Minibinder design against a Glycomyces family 1 glycosyltransferase

The target is a glycosyltransferase family 1 protein from Glycomyces, possibly a single domain of it.

Target sequence: MTVLFVAPKSAWRRALAAETRAAADAGHRVRLLAEEHPDWELTPLDERVEVAWTGASEIRAPEPTFVAIVLRRIPLAILRRLGRGPLRGLPSWWRRTVLGPITRRRWPQTQALREAHRRAAVEAVLAEGDFDWLVLHEPQAVELSAAALPALLEARPDLVTTFSFETRAEAARA

Starting binder, 76 residues: MSEALRDFVRDYPRLFRRFIRNLARRHEGTPGFDILRRYLRDLIRDARRDDDPLYEFFADLYEEFIARPLDELDDD

Modelled complex:
């Protein structure tokens, strides 16, 4: 069978790596929708897993040109010149007191863009339909697929839908 | 909680229950369990705020799988 794991935020990477390996060991074709994270190096995915990355972690709300030049580049260049003496703390102070609030104010926009991108990635992989077994591995998989799932389940009544992959031996121990 | 999620849970309550049970069993005793606890608590809070009929459903799931620290079967 083709097993599609949906983990758009990849919150439980150790479990995801173990379950995708178990599915590949059982002889399934394994597909995974995941999000880039440096900690994947600590829990590497099996090479048989066909990974599609959401790309959402790379998205940031664009900084307006005014902020990038007038509030960041020019003031910091000036303050670094002044920081040779008693004013050495001004660049750090500027980052904390001026740039910090601006960055915090833009974080909800960055999160909204990332969430929209994750949703589009989930909807695209579900629309492809190249799977016989759907594993919704985390809460965000259900949240982002909720709009498409009723139509998918009605169109594909034979689709296996679960929230984890377990072998017969692991299910017996549970 | 999105309207799509509400519609999904209303139409597929048993599937959603299996989802919560599976996550609770898989992550019990790990730091990841706090992610599940917060998720379900947020659903309950949103359902209470919106006077959603699903409030009791989510609250029952929380009491069954999250708020019970012991996994003992009731054999009595």
């Amino acid at each position: 069978m083709t097993v599609l794991f949906v983990a758009p935020k990849s919150a439980w990477r150790r479990a995801l790596a173990a379950e995708t390996r178990a599915a590949a060991d059982a002889g399934h074709r394994v597909r995974l929708l995941a999000e880039e994270h440096p900690d994947w190096e600590l829990t590497p995915l099996d090479e048989r897993v066909e990974v599609a990355w959401t790309g959402a972690s790379e998205i940031r709300a664009p900084e307006p040109t005014f902020v990038a030049i007038v509030l960041r580049r020019i003031p910091l260049a000036i303050l670094r010149r002044l920081g040779r003496g008693p004013l050495r703390g001004l660049p750090s102070w500027w980052r904390r007191t001026v740039l910090g609030p601006i960055t915090r104010r833009r974080w909800p926009q960055t999160q909204a863009l990332r969430e929209a991108h994750r949703r589009a990635a989930v909807e695209a992989v579900l629309a492809e339909g190249d799977f016989d077994w759907l594993v919704l591995h985390e809460p965000q998989a259900v949240e982002l697929s909720a709009a498409a799932l009723p139509a998918l389940l009605e169109a594909r009544p034979d689709l296996v839908t679960t929230f984890s992959f377990e072998t017969r031996a692991e299910a017996a121990r549970a | 909680m999105s309207e799509a999620l509400r519609d999904f849970v209303r139409d597929y309550p048993r599937l959603f229950r299996r989802f919560i049970r599976n996550l609770a069993r898989r992550h019990e005793g790990t730091p990841g369990f706090d992610i599940l606890r917060r998720y379900l608590r947020d659903l309950i809070r949103d359902a209470r705020r919106d006077d959603d009929p699903l409030y009791e459903f989510f609250a029952d799931l929380y009491e069954e799988f999250i708020a019970r620290p012991l996994d003992e079967l009731d054999d009595d």

The site is a largely nonpolar surface edged by glutamates. In the starting complex, binder helix 1 lies along the target helix carrying Val142, Glu143, Ala146 and Pro150. Binder helix 2 crosses the target's Pro139 and Phe163 and reaches Trp12, while helix 3 meets Trp12, Pro139 and Glu143. All structures and outcomes here are model predictions, and none comes from an experiment.

Every edit is to the binder. Each mutant is built on and compared with the reference, the best design up to that point, beginning with the starting binder.

1. Tyr39Trp and Asp42Gly, both in helix 3, make the modelled interaction stronger. Like the tyrosine, Trp39 rests against the target's Pro139 and hydrogen bonds to Glu143, but its larger ring also lies against that glutamate. Position 42 has no lasting contact either way, and the binder's Arg26 loses a hydrogen bond to the target's His137. The broader ring is a plausible source of the gain, though it is not tested alone. This mutant becomes the reference.

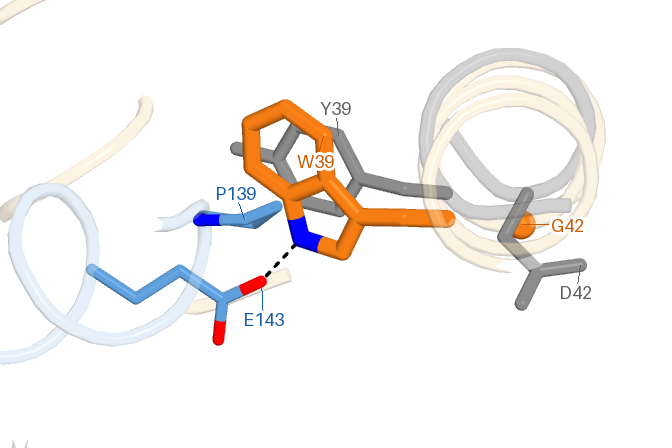
Tyr39Trp and Asp42Gly with the target's Pro139 and Glu143, showing old side chains in gray, new ones in orange and target residues in blue. Here and below, any dashes link polar atoms that lie close in one sampled model; the text follows the consensus of the predictions, so the two can differ.

2. With His27Met in helix 2 and Trp39His in helix 3, computed binding goes down. The model cannot place this mutant reliably. The edits remove the ring that meets the target's Trp12 and shrink the one covering Pro139 and Glu143, so lost aromatic surface may be the cause. Neither is kept.

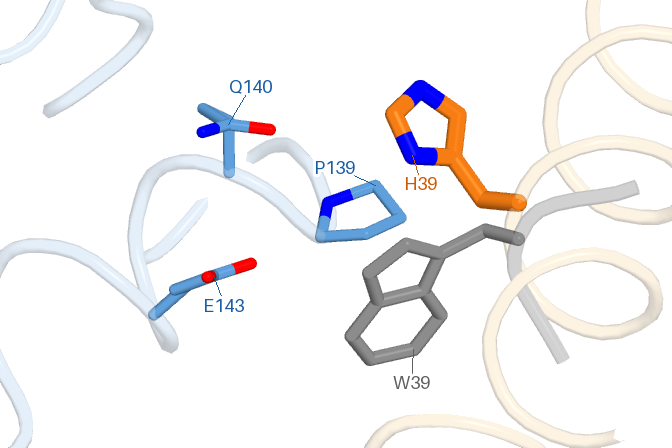
Trp39His beside the target's Pro139, Gln140 and Glu143.

3. The mutant with Leu15Met and Arg18Met in helix 2 and Leu36Ile in helix 3 ranks higher. Leu15 touches only the target's Phe163, whereas the longer, flexible Met15 also reaches Leu153 and Thr161. Ile36 settles against the target's Trp12, which the leucine only grazes. Position 18 stays marginal, brushing Phe163 before and after. Fuller nonpolar contact at 15 and 36 could explain the result, and all three edits enter the reference.

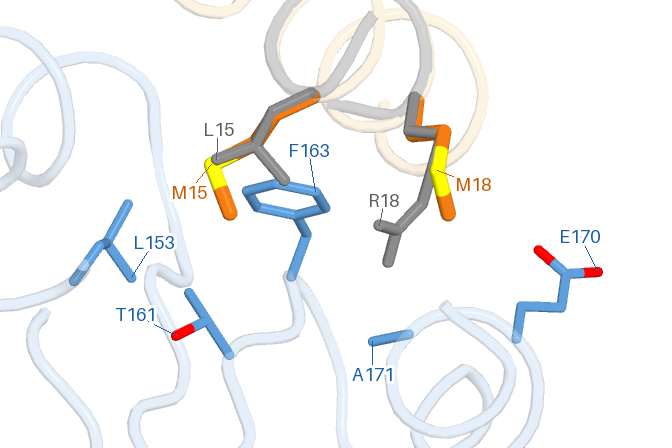
Leu15Met and Arg18Met among the target's Leu153, Thr161, Phe163, Glu170 and Ala171.

4. Ala4Gly in helix 1, with Gly32Trp and Ile35Thr in helix 3, leaves the binder far less likely to bind, by the model. No dependable pose emerges. Glycine removes the methyl group facing the target's Ala146 and Ala147 and tends to loosen helices. Beside the target's Trp12, a bulky ring replaces a glycine and a polar threonine replaces an isoleucine. Any of these could be costly, and the reference stands.

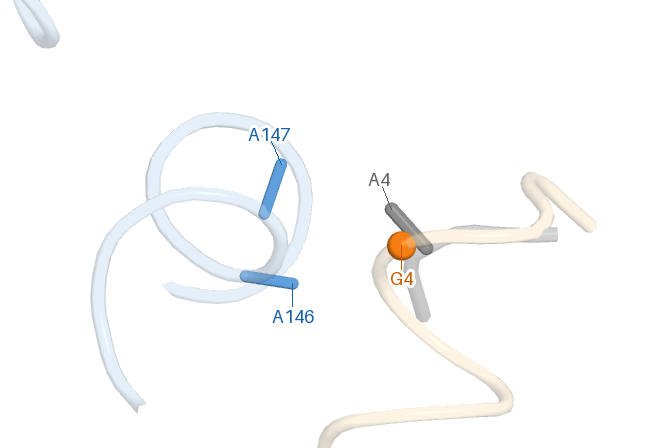
Ala4Gly opposite the target's Ala146 and Ala147.

5. Met15Glu and Phe19Trp, both in helix 2, send computed binding sharply down. The binder's position becomes uncertain. In the reference, Phe19 sits among the target's Glu138, Pro139, Val142 and Phe163, where tryptophan may be too large. Glu15 would also bring a charge to the nonpolar surface of Leu153 and Phe163. The mutant is set aside.

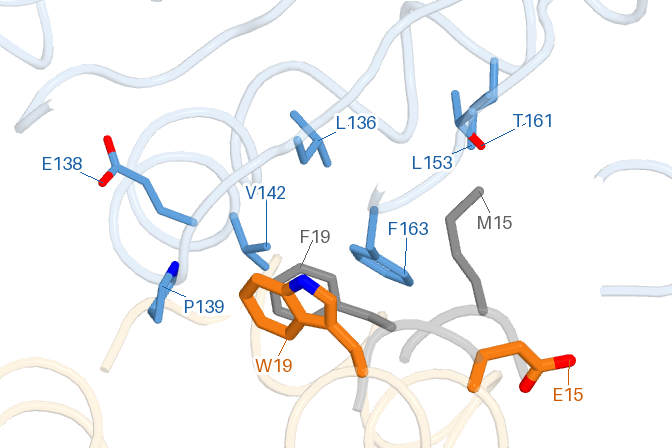
Phe19Trp and Met15Glu with target residues including Pro139, Val142, Leu153 and Phe163.

6. Combining Phe19Tyr in helix 2 with Ile35Met in helix 3 makes the modelled interaction much weaker. The prediction settles on no clear arrangement. Tyrosine adds only a hydroxyl, but between the target's Pro139, Val142 and Phe163 that group may lack room or a partner. Methionine also replaces the compact, branched side chain against the target's Trp12. Both edits are dropped.

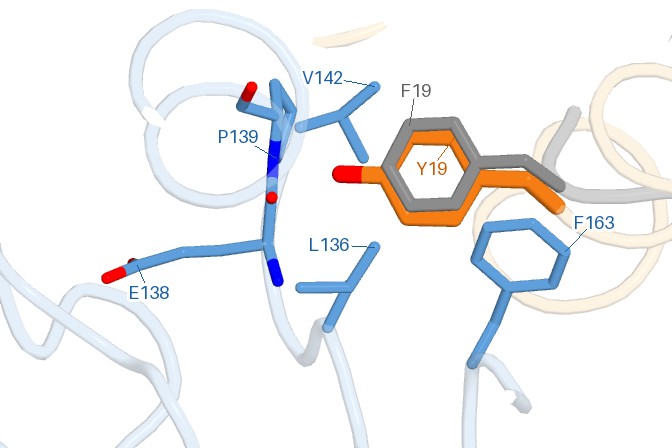
Phe19Tyr surrounded by the target's Leu136, Glu138, Pro139, Val142 and Phe163.

7. Ala4Thr in helix 1, paired with Phe19Trp in helix 2, ranks far lower. Again the pose is unresolved. Threonine puts a branched, polar group where alanine meets the target's Ala146 and Ala147. Tryptophan at 19 has now fared poorly with two different partner edits, which, together with the tyrosine result, suggests little space beyond a phenyl ring. The reference is unchanged.

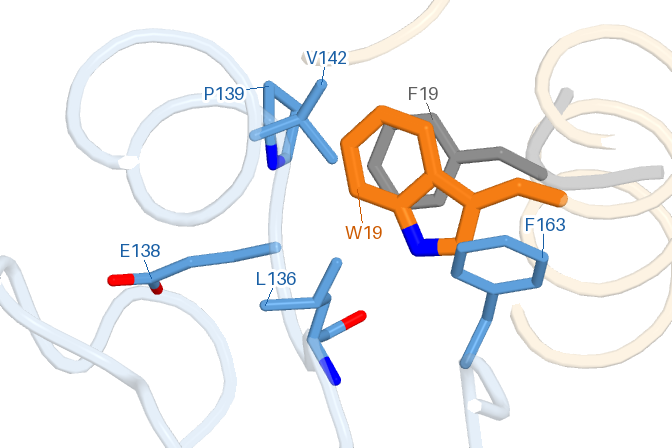
Phe19Trp, overlaid on the earlier design's pose, with the target's Leu136, Glu138, Pro139, Val142 and Phe163.

8. With Leu23Gln and His27Phe in helix 2, the modelled interaction gets much stronger. Leu23 makes only nonpolar contact, with the target's Trp12 and Pro139. Gln23 gives up Pro139, stays against Trp12 and hydrogen bonds to the backbone of His137 and Phe163. Phe27 keeps the histidine's contact with Trp12 and extends to the target's Ala15.

Elsewhere, the binder's Gly32 gains a backbone hydrogen bond to Trp12, and Ile35 reaches the target's Ala11 and Pro139. The binder's Arg26 lets go of His137, and Phe8 of Val142. An amide that satisfies backbone groups and a closer fit around Trp12 probably both help, although their shares cannot be separated. This is the new reference.

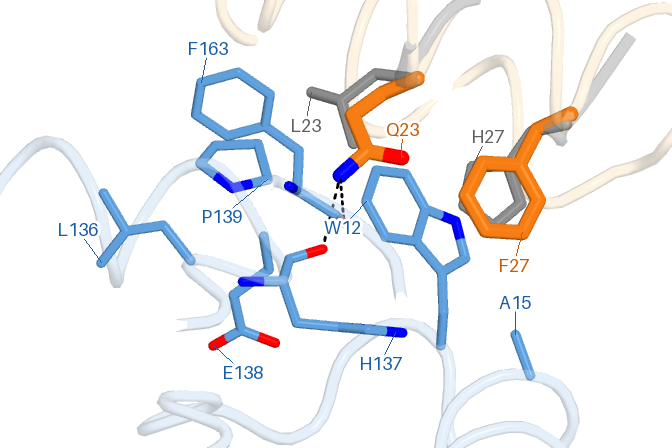
Leu23Gln and His27Phe with target residues including Trp12, Ala15, His137, Pro139 and Phe163.

9. Computed binding falls steeply with Phe8Tyr in helix 1 and Ile35Val in helix 3. The model finds no convincing placement. The added hydroxyl may suit the nonpolar patch of the target's Ala146, Leu149 and Pro150 poorly, and valine is one carbon short of the isoleucine that spans Ala11, Trp12 and Pro139. Both look like conservative edits, but neither is carried forward.

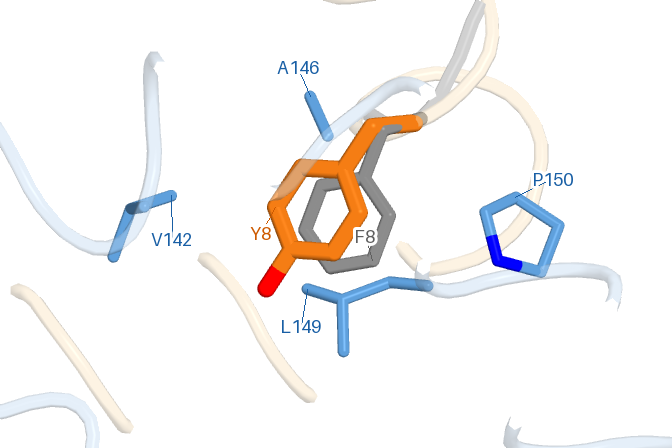
Phe8Tyr, superimposed on the earlier design's pose, near the target's Val142, Ala146, Leu149 and Pro150.

10. Leu5Ile in helix 1 and Ile36Tyr in helix 3 give a mutant that is much less likely to bind, by the model. Its pose is uncertain. Isoleucine branches closer to the backbone than leucine and may not fit the same way against the target's Glu143 and Ala146, while tyrosine could crowd Trp12. The reference stays.

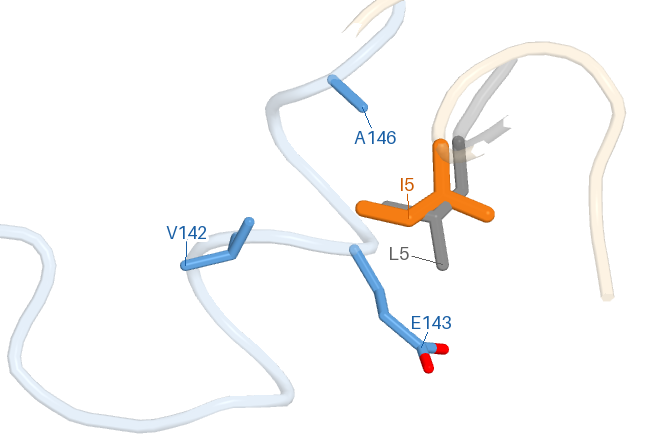
Leu5Ile next to the target's Val142, Glu143 and Ala146.

11. The mutant carrying Met15Phe and Gln23Leu in helix 2 and Ile35Asn in helix 3 ranks far lower. Phe15 stays on the target's Phe163 but trades Leu153 for Leu136 and Thr161. Leu23 regains Pro139 but cannot make the glutamine's hydrogen bonds. Asn35 only skims the target's Trp12, losing Ala11 and Pro139. The binder's Gly32 also loses its bond to Trp12, Phe27 leaves the target's Ala15, and Trp39 leaves Val142. The region around Trp12 appears to loosen, and the edits are discarded.

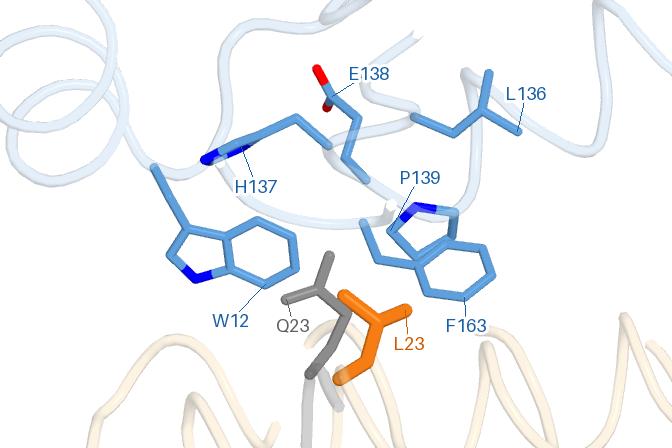
Gln23Leu with target residues including Trp12, His137, Pro139 and Phe163.

12. Phe8Leu in helix 1, Thr30Ser in a loop and Ile35Ala in helix 3 weaken the modelled interaction greatly. Leu8 touches the same target residues as phenylalanine, Ala146, Leu149 and Pro150, and position 30 remains off the interface. Ala35 keeps Trp12 but falls short of Ala11 and Pro139. The binder's Gln23 loses Trp12 and its bond to Phe163, and Leu5 loses Glu143. Hydrogen bonds from the binder's Asn22 to Ser164 and Arg26 to His137 apparently do not make up for the smaller side chains. Nothing is kept.

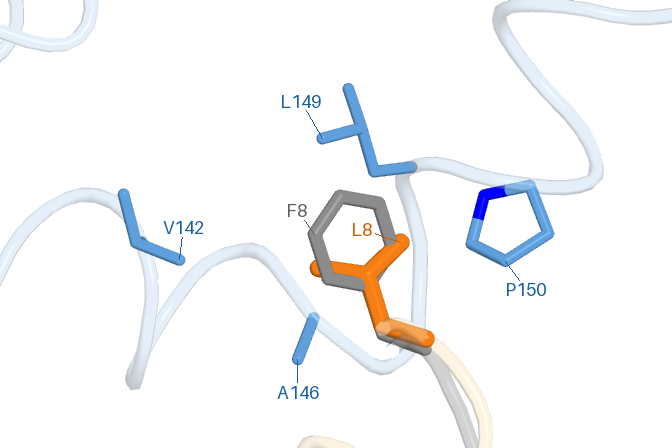
Phe8Leu against the target's Val142, Ala146, Leu149 and Pro150.

13. With Tyr12Phe, in the loop after helix 1, and Gln23Met in helix 2, computed binding goes far down. The binder shifts on the target, though Phe12 retains the tyrosine's contacts with Pro150 and Leu153. Met23 touches the target's Trp12 and Phe163 but has no amide to bond with the backbone. That loss is the likelier cause, since glutamine and methionine are similar in length. The reference holds.

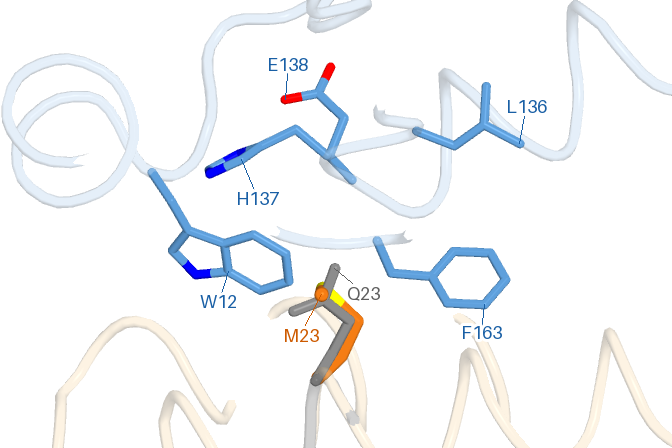
Gln23Met among the target's Trp12, Leu136, His137, Glu138 and Phe163.

14. Phe8Leu in helix 1, this time with Arg26Phe in helix 2, is far less likely to bind, by the model. No reliable complex is predicted. The reference's Arg26 forms salt bridges with the target's Glu19 and Glu166, which an uncharged ring cannot do. The smaller Leu8 may also cover Ala146, Leu149 and Pro150 less fully. Neither edit is retained.

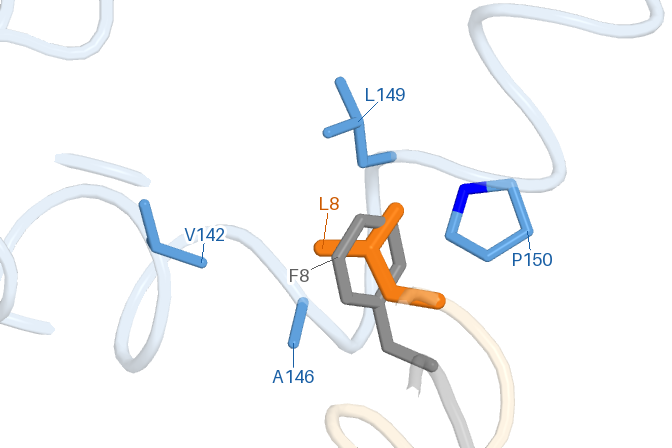
Phe8Leu facing the target's Val142, Ala146, Leu149 and Pro150.

15. Asn22Trp, Gln23Leu and Phe27His, all in helix 2, rank far below the reference. Trp22 keeps the asparagine's contact with the target's Phe163, adds Ser164 and hydrogen bonds to Thr167. However, Leu23 forfeits the backbone bonds, and His27 touches Trp12 without reaching the target's Ala15. The binder's Gly32 and Ile35 lose what they gained in mutant 8. Undoing that pair of edits seems to outweigh anything tryptophan adds, and the mutant is dropped.

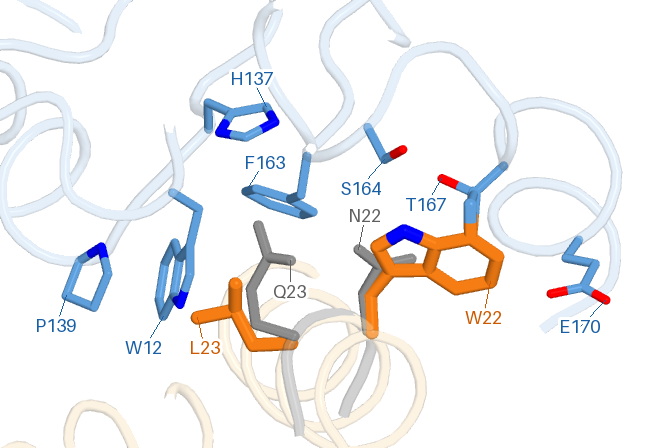
Gln23Leu and Asn22Trp with target residues including Trp12, His137, Phe163, Ser164 and Thr167.

16. The modelled interaction is much weaker with Leu5Ala in helix 1 and Arg26His in helix 2. The model cannot say where the binder sits. Alanine removes most of the side chain that meets the target's Glu143 and Ala146. Histidine, shorter than arginine and mostly neutral, is probably a poor partner for Glu19 and Glu166. The reference remains.

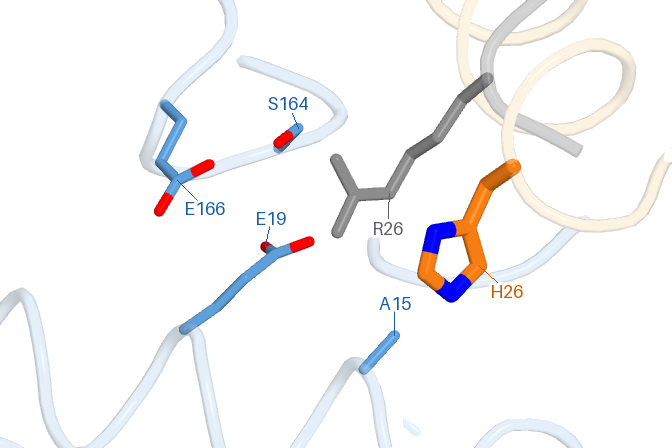
Arg26His near the target's Ala15, Glu19, Ser164 and Glu166.

17. Phe8Pro in helix 1, Met15Tyr in helix 2 and Ile36Val in helix 3 bring computed binding down sharply. No trustworthy pose results. Proline removes the ring lying on the target's Ala146, Leu149 and Pro150 and is likely to disrupt the helix. Tyrosine is stiffer than the methionine between Leu153 and Phe163, and valine offers Trp12 less surface. These edits are left out.

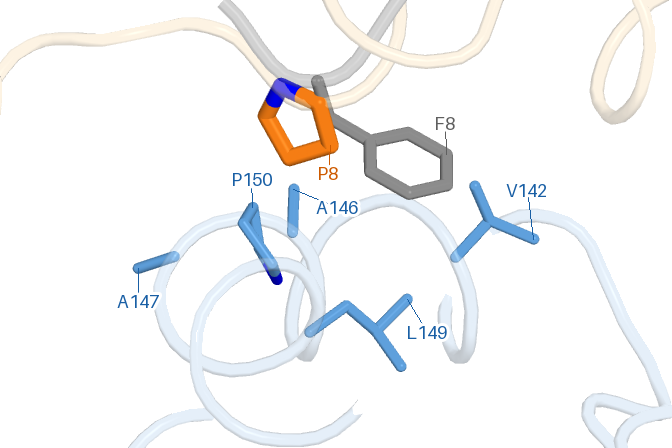
Phe8Pro, laid over the earlier design's pose, with the target's Val142, Ala146, Ala147, Leu149 and Pro150.

The best design overall is mutant 8, which ranks far above the start and has a confidently predicted interface. It carries Leu15Met, Arg18Met, Leu23Gln, His27Phe, Leu36Ile, Tyr39Trp and Asp42Gly.

Final sequence: MSEALRDFVRDYPRMFRMFIRNQARRFEGTPGFDIIRRWLRGLIRDARRDDDPLYEFFADLYEEFIARPLDELDDD

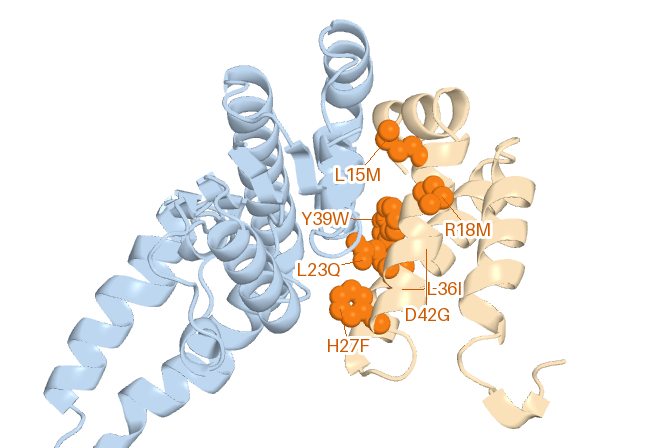
The whole final complex, with the target in pale blue, the binder in pale orange and side chains that differ from the start as orange spheres.

For this target, the predictions favor closely fitted nonpolar side chains supported by a few polar anchors. Every mutant combines edits, so preferences at single positions are inferences.

Along the target helix from Glu143 to Leu153, they favor a small Ala4 and the larger Leu5, Phe8 and Tyr12 on the binder. In the middle, they favor a flexible Met15 between the target's Leu153 and Phe163, and a plain phenyl ring at binder position 19. Around the target's Trp12, the binder does best with Phe27, Gly32, Ile35 and Ile36. The polar anchors are the binder's Gln23, bonding to the backbone of His137 and Phe163; Arg26, pairing with Glu19 and Glu166; and Trp39, covering Pro139 and bonding to Glu143.

The predictions argue against enlarging binder position 19, replacing Phe8 or Ile35 even with close relatives, putting a purely nonpolar side chain at 23, or removing the positive charge at 26.